# A nanobody interface on a Deinococcus DUF5753 protein

The target is a DUF5753 domain-containing protein from Deinococcus.

Target sequence: MGWRIFATAEIRDSHATLYLTPQQTVCLRAKAGEALLLDRAYATVEDAIMDAAVQPQLPQPLYDALLDAVERRSHAEAEELRWTPQWPDDS

Starting nanobody, numbered sequentially along the chain: QVQLQESGGGLVQAGGSLRLSCAVSGSIIGIRLMGWYRQAPGKQREFVASITSKGLTMYRDSVKGRFTISRDNAKNTVYLQMNSLKPEDTAVYYCNAYIKDPDSGGEYKNYWGQGTQVTVSS

Backbone model:
Amino acid sequence: MGWRIFATAEIRDSHATLYLTPQQTVCLRAKAGEALLLDRAYATVEDAIMDAAVQPQLPQPLYDALLDAVERRSHAEAEELRWTPQWPDDS
Amino acid sequence: QVQLQESGGGLVQAGGSLRLSCAVSGSIIGIRLMGWYRQAPGKQREFVASITSKGLTMYRDSVKGRFTISRDNAKNTVYLQMNSLKPEDTAVYYCNAYIKDPDSGGEYKNYWGQGTQVTVSS
């Protein structure tokens, strides 16, 4: 059982990915080019989104795009999570 | 100038209810997200509940089923109905909003209220 992408967002050279781990945790990873902006684990998607909302290192346009993606995911009530067999990585 | 004003805090017996309100005043273009955080003495601030402009509600697991967040868009006000209160809910509750206003350069910014004390006695 691998991890799954719940939501992802990209603005210019920055991106953020919110994903579910096999251990029932949630990870949020955000990068600007090669620079790591945020890489944190949470118990729930809600915890991740609301922690990210107050992180000064996360560009506000990127956060806004991520929140839009989460809202699309939540409004797609029957949509299944995309399963990904490998952990997202920049290298 | 954007300001957030909380009201509705106070002292209540365990098992009781309170309704918190947070009104946004000032010139605003839009509110993307409003919600509540809380901080007990000696503890870190923690997320409680939030609602987005599209109506997605989010809750900390420990309050699901007991707390209900709602909004009145005409009044730029968010409410937190807190039922079945427990001593562990005792904290200062802070309103937070992610707001775009004319003075922010066209980007959303986080605004915070001053906090309102909720005390749940056993």

All structures and outcomes described here are computed predictions, and no binding has been measured.

## Contacts from the CDR loops

The first variant is R32L. In CDR1 of the binder, R32 lies against target L67 and forms salt bridges with target D68 and E71. The variant shows greatly reduced predicted binding, and no reliable pose emerges. Leucine could preserve a nonpolar contact but cannot pair with either carboxylate, so the arginine's charge and reach probably matter.

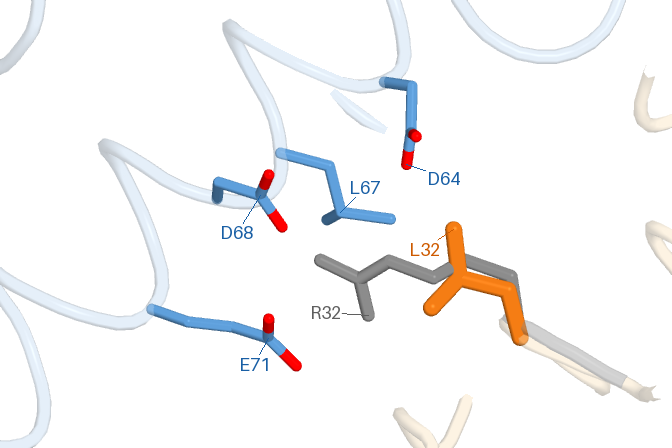
R32L overlaid on the earlier pose near target L67, D68 and E71, with the old side chain gray, the new one orange and target residues blue. Throughout, dashed lines are the polar contacts of just the one model drawn; the text counts only contacts that most of the models share.

K54H/K109H/N110V alters two loops. K54 in CDR2 forms a salt bridge with target E71, while in CDR3, K109 grazes target Q60 and N110 hydrogen-bonds to the backbone of target A53. With these swaps, the binder appears in the model to bind less tightly, and its placement is uncertain. Histidine is mostly neutral and valine has no polar side chain, so two polar contacts may be lost, although their effects cannot be separated.

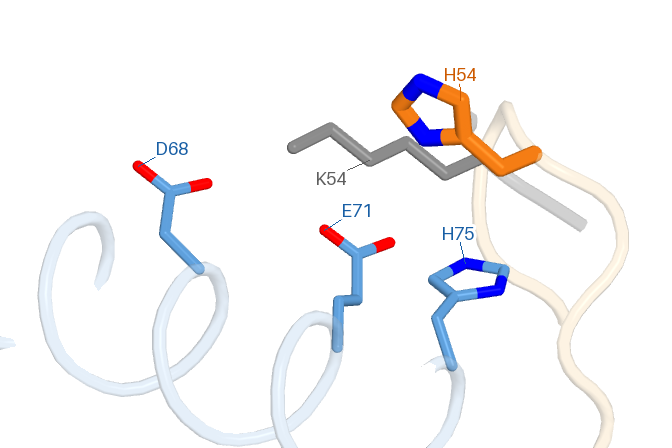
K54H overlaid on the earlier pose beside target D68, E71 and H75.

Y98T replaces a CDR3 tyrosine that rests against target Y63. The binder is predicted to hold the target far less firmly, with no dependable pose. Threonine is probably too short to reach the surface that the ring covers.

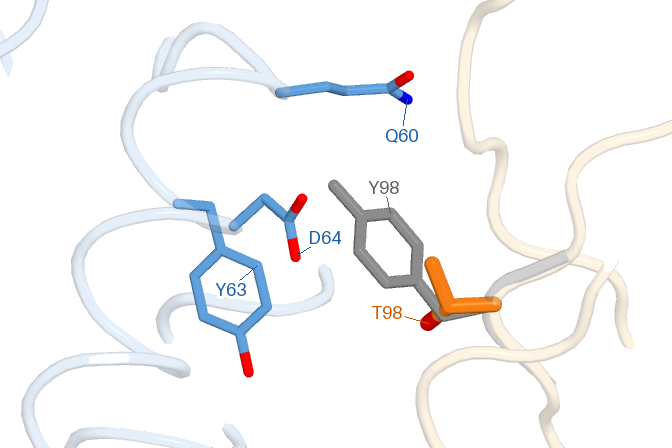
Y98T overlaid on the earlier pose near target Q60, Y63 and D64.

N110Q lengthens the CDR3 side chain that bonds to the backbone of target A53. This binder is expected to bind less avidly than the best design so far, still the starting sequence, and cannot be placed with confidence. Because the amide is retained, geometry is the likely problem: a backbone partner has little freedom to move, and one extra methylene may spoil the alignment.

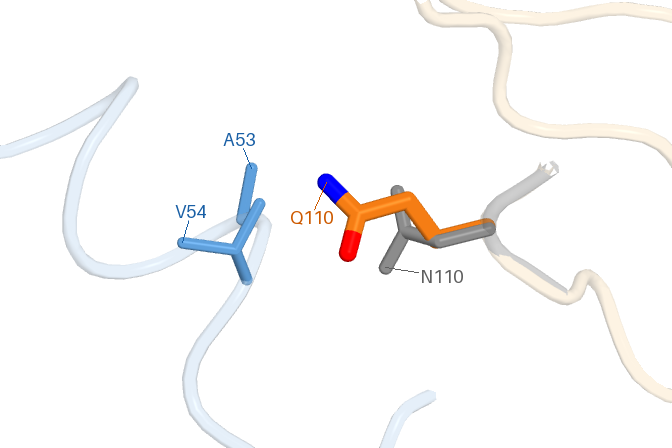
N110Q overlaid on the earlier pose next to target A53 and V54.

## CDR2 and the target helices

S50R/L56N changes two CDR2 residues, S50 lying against target M50 and L56 against target E71 and S74. The model suggests that the pair may render the binder much less potent at binding, and it yields no settled pose. Arginine may crowd a space that suits serine, and asparagine offers less nonpolar surface than leucine. Either could account for the loss.

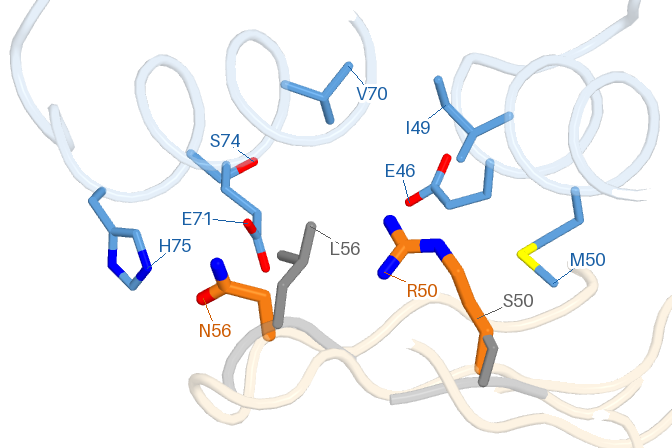
S50R and L56N overlaid on the earlier pose, with target E46, M50, E71 and S74 among the residues drawn.

K54R/M58Y/Y98T involves the binder's lysine at target E71, the CDR2 methionine that covers target E46 and I49, and the tyrosine at target Y63. The variant shows sharply reduced predicted binding and an unreliable pose. Y98T is very costly alone, so little can be inferred about the other two swaps.

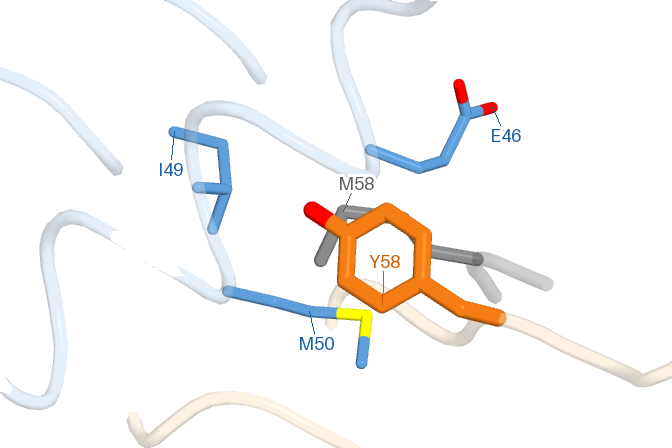
M58Y beside target E46, I49 and M50.

S53L changes a CDR2 serine that makes no persistent contact with the target. With leucine here, the modelled binder appears to bind far less tightly and finds no clear position. The contacts do not explain this, though the serine may help shape the loop that presents binder residues T52 and K54.

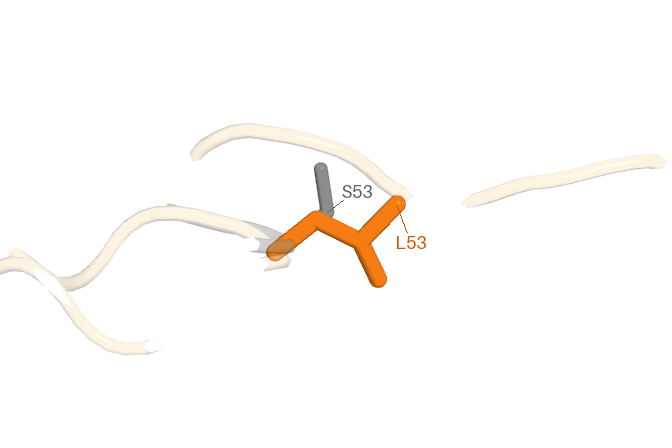
S53L overlaid on the earlier pose, with no target residue near enough to draw.

In T52V/Y108E, the CDR2 threonine touches and hydrogen-bonds to target E71, and the CDR3 tyrosine bonds through its backbone to target Q60. The binder is computed to hold the target much less firmly, and the pose is unresolved. Valine keeps the shape of threonine without its hydroxyl, while glutamate adds negative charge near an acidic surface. Both are plausible causes.

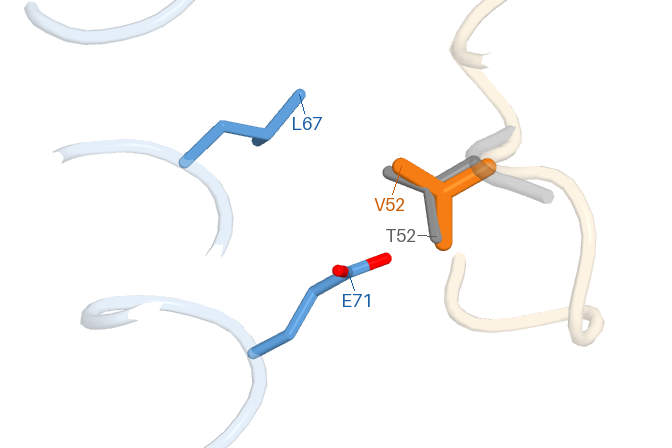
T52V overlaid on the earlier pose near target L67 and E71.

## CDR3 and CDR2 together

I99V removes one carbon from a CDR3 residue that has no lasting target contact. According to the prediction, this binder should bind more avidly than the best design so far, and the swap is carried forward. V99 does not engage the target either, so the contacts leave the gain unexplained. An indirect effect on the loop is possible.

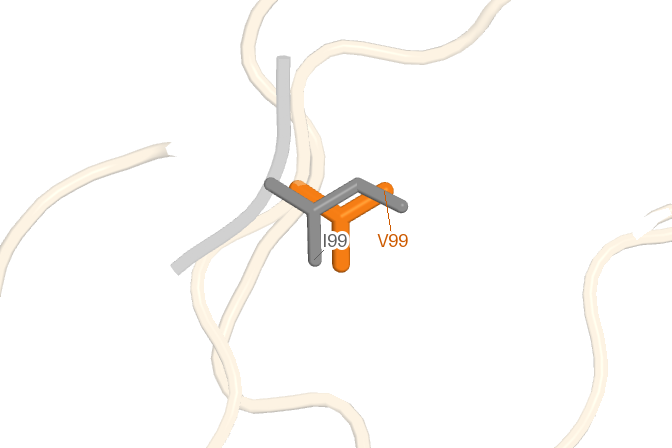
I99V, with no target residue close enough to be shown.

K54R/P102I is made on this new background, where binder K54 still touches target E71 but takes target D68 as its salt-bridge partner. P102 in CDR3 makes no steady contact. The swaps may render the binder far less potent in predicted binding, and no trustworthy pose results. Since arginine preserves the charge, the loss of proline's restraint on the loop is a reasonable suspect, but it is not tested alone.

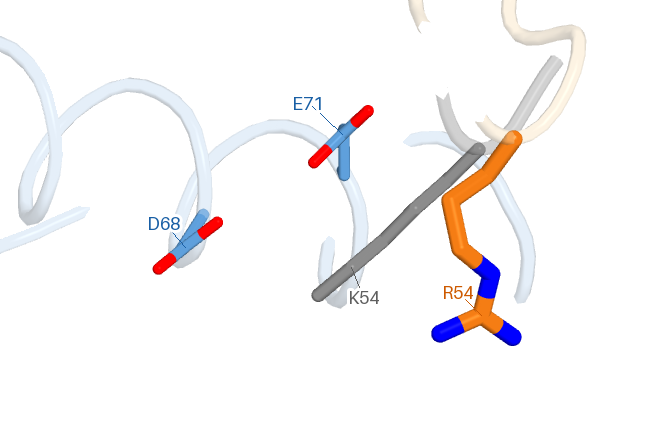
K54R overlaid on the earlier pose beside target D68 and E71.

K54E/L56I changes the same lysine and the nearby CDR2 leucine, which now touches only target E71. The variant shows a large fall in computed binding, with an uncertain pose. Glutamate is likely to be repelled by target D68 and E71, although the different branching of isoleucine could also contribute.

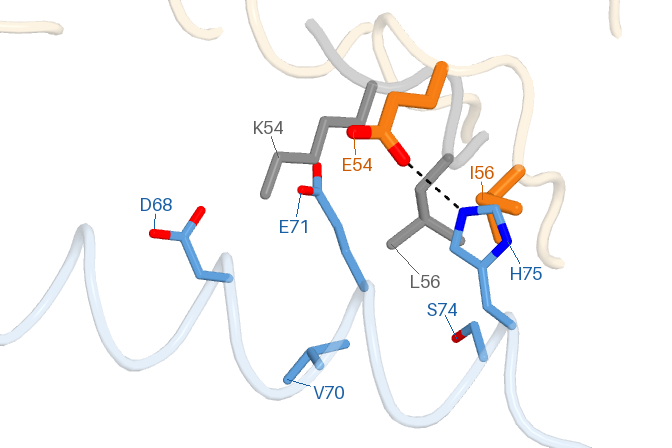
K54E and L56I near target D68, V70, E71 and S74.

T52R/Y98Q replaces the binder threonine that lies against target L67 and bonds to E71, along with the tyrosine on target Y63. In the model, the binder appears to bind much less tightly and has no well-defined position. Arginine complements the local charge but may be too large for the threonine's site, and glutamine may cover Y63 poorly. The variant cannot distinguish these explanations.

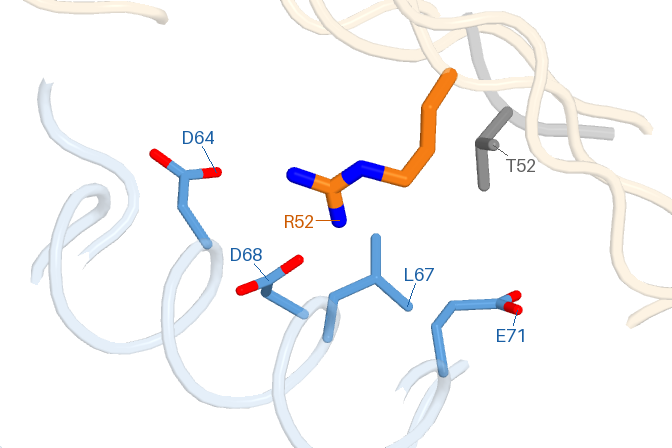
T52R among target D64, L67, D68 and E71.

K54R/Y98R/K109R places arginine at three binder positions. Beforehand, K54 pairs with target D68 and touches E71, Y98 meets target Y63, and K109 has no regular contact. The binder is predicted to hold the target more firmly, and all three swaps are retained.

R98 keeps the contact with target Y63, adds hydrogen bonds to Q60 and the A53 backbone, and forms a salt bridge with D64. R54 touches target E71 without the D68 bridge, and R109 remains unengaged. Elsewhere, binder E107 comes to rest on target P61, and binder Y108 loses its backbone bond to Q60. The contacts point to R98, whose length and charge offer a combination that threonine and glutamine lack, but no variant isolates its contribution. The result also suggests that K54R is tolerated and that its earlier partners caused those losses.

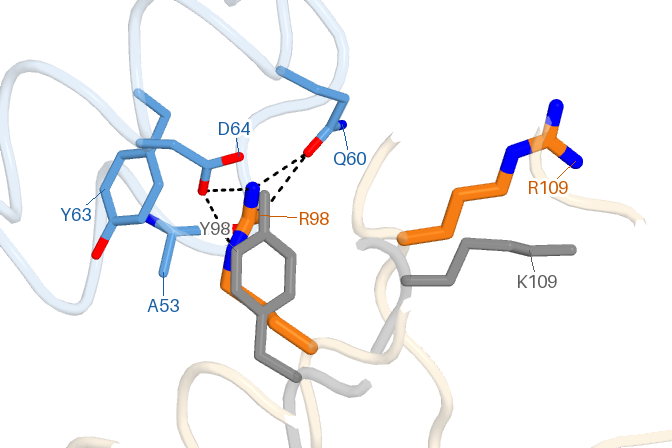
Y98R and K109R, shown with target A53, Q60, Y63 and D64.

## Around target M50, D64 and E71

L33F/T52D/Y108T spans all three loops. Binder L33 lies against target M50, T52 bonds to target E71, and Y108 now only brushes target Q60 and D64. This binder is expected to bind far less avidly than the best design so far, and its pose is not credible. Aspartate would face the like charge of E71, and phenylalanine may crowd M50, but the blame cannot be assigned to one swap.

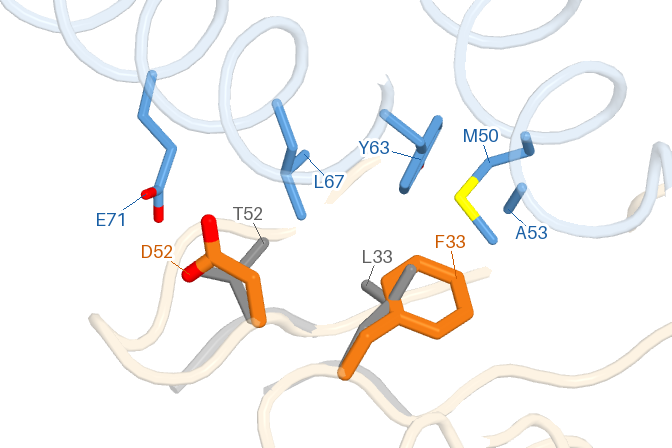
L33F and T52D overlaid on the earlier pose near target M50, Y63, L67 and E71.

T57L/Y108H changes a CDR2 threonine with no stable contact and the CDR3 tyrosine that skims target Q60 and D64. The prediction is that the pair may render the binder more potent at binding, and both swaps are kept. The pose shifts, and H108 now lies against target D64 and hydrogen-bonds to it, while L57 makes no steady contact. The compact imidazole may present a donor to the carboxylate better than tyrosine, threonine or glutamate can, although T57L could contribute indirectly.

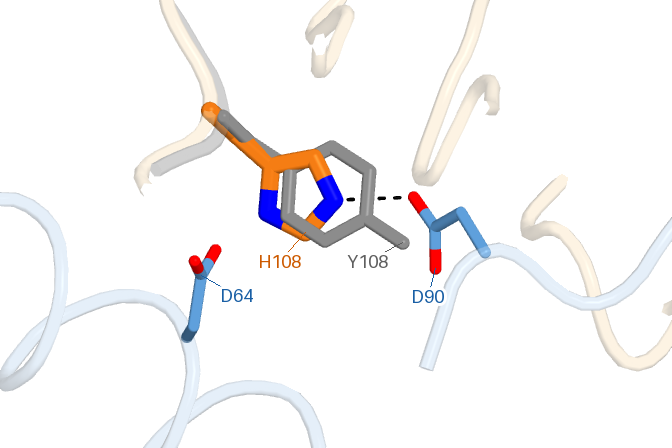
Y108H near target D64 and D90, with the old binder overlaid on the new pose.

In G30H/L33V/R54Q, G30 in CDR1 has no consistent contact, L33 touches target M50, and R54 now forms a salt bridge with target E71. The variant shows reduced predicted binding and is not retained. V33 still meets M50, and H30 gains no partner. Q54 stays against E71 but loses the salt bridge. That loss is the most visible explanation, though a smaller side chain at 33 or the replacement of a flexible glycine may also count.

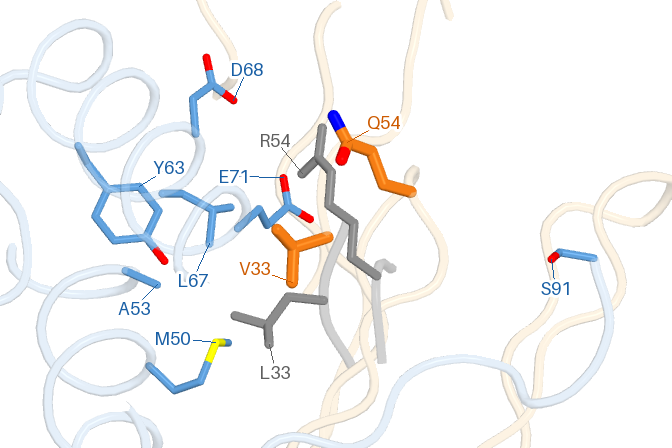
L33V and R54Q, with target M50, L67, D68 and E71 among the residues drawn.

## The interface as a whole

The best design overall carries K54R/T57L/Y98R/I99V/Y108H/K109R. Its predicted binding is far better than that of the starting nanobody, and its interface is modelled with confidence.

Final sequence: QVQLQESGGGLVQAGGSLRLSCAVSGSIIGIRLMGWYRQAPGKQREFVASITSRGLLMYRDSVKGRFTISRDNAKNTVYLQMNSLKPEDTAVYYCNARVKDPDSGGEHRNYWGQGTQVTVSS

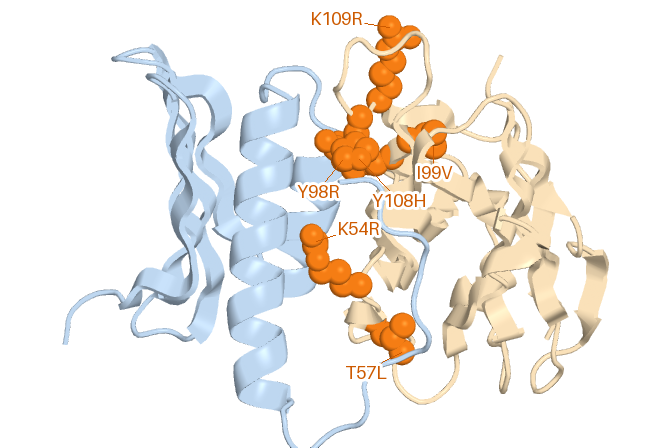
The final complex, with the target pale blue, the binder pale orange and side chains that differ from the start as orange spheres.

The predictions favor a binder that meets the target's acidic helical face with positive charges and hydrogen-bond donors. Target D68 and E71 are served by binder R32, a basic residue at 54 and the small hydroxyl side chain of T52, with L56 lying alongside. Target D64 is met by H108 and the long, basic R98, which also reaches Y63, Q60 and A53. Asparagine is preferred to glutamine at binder position 110 for the bond to the A53 backbone.

Around target M50 and V54, the models favor keeping the largely nonpolar cover formed by binder L33, S50 and M58 and the framework residues Y37, F47 and W112. They disfavor removing the charge at 32, placing threonine at 98 and placing leucine at 53. Less certainly, because these swaps come in combinations, they argue against acidic residues at 52, 54 or 108, a neutral residue at 54, bulkier ones at 33, 50 or 52, and the loss of P102. Binder positions away from the target also deserve attention, since swaps at 53 and 99 move predicted binding in opposite directions.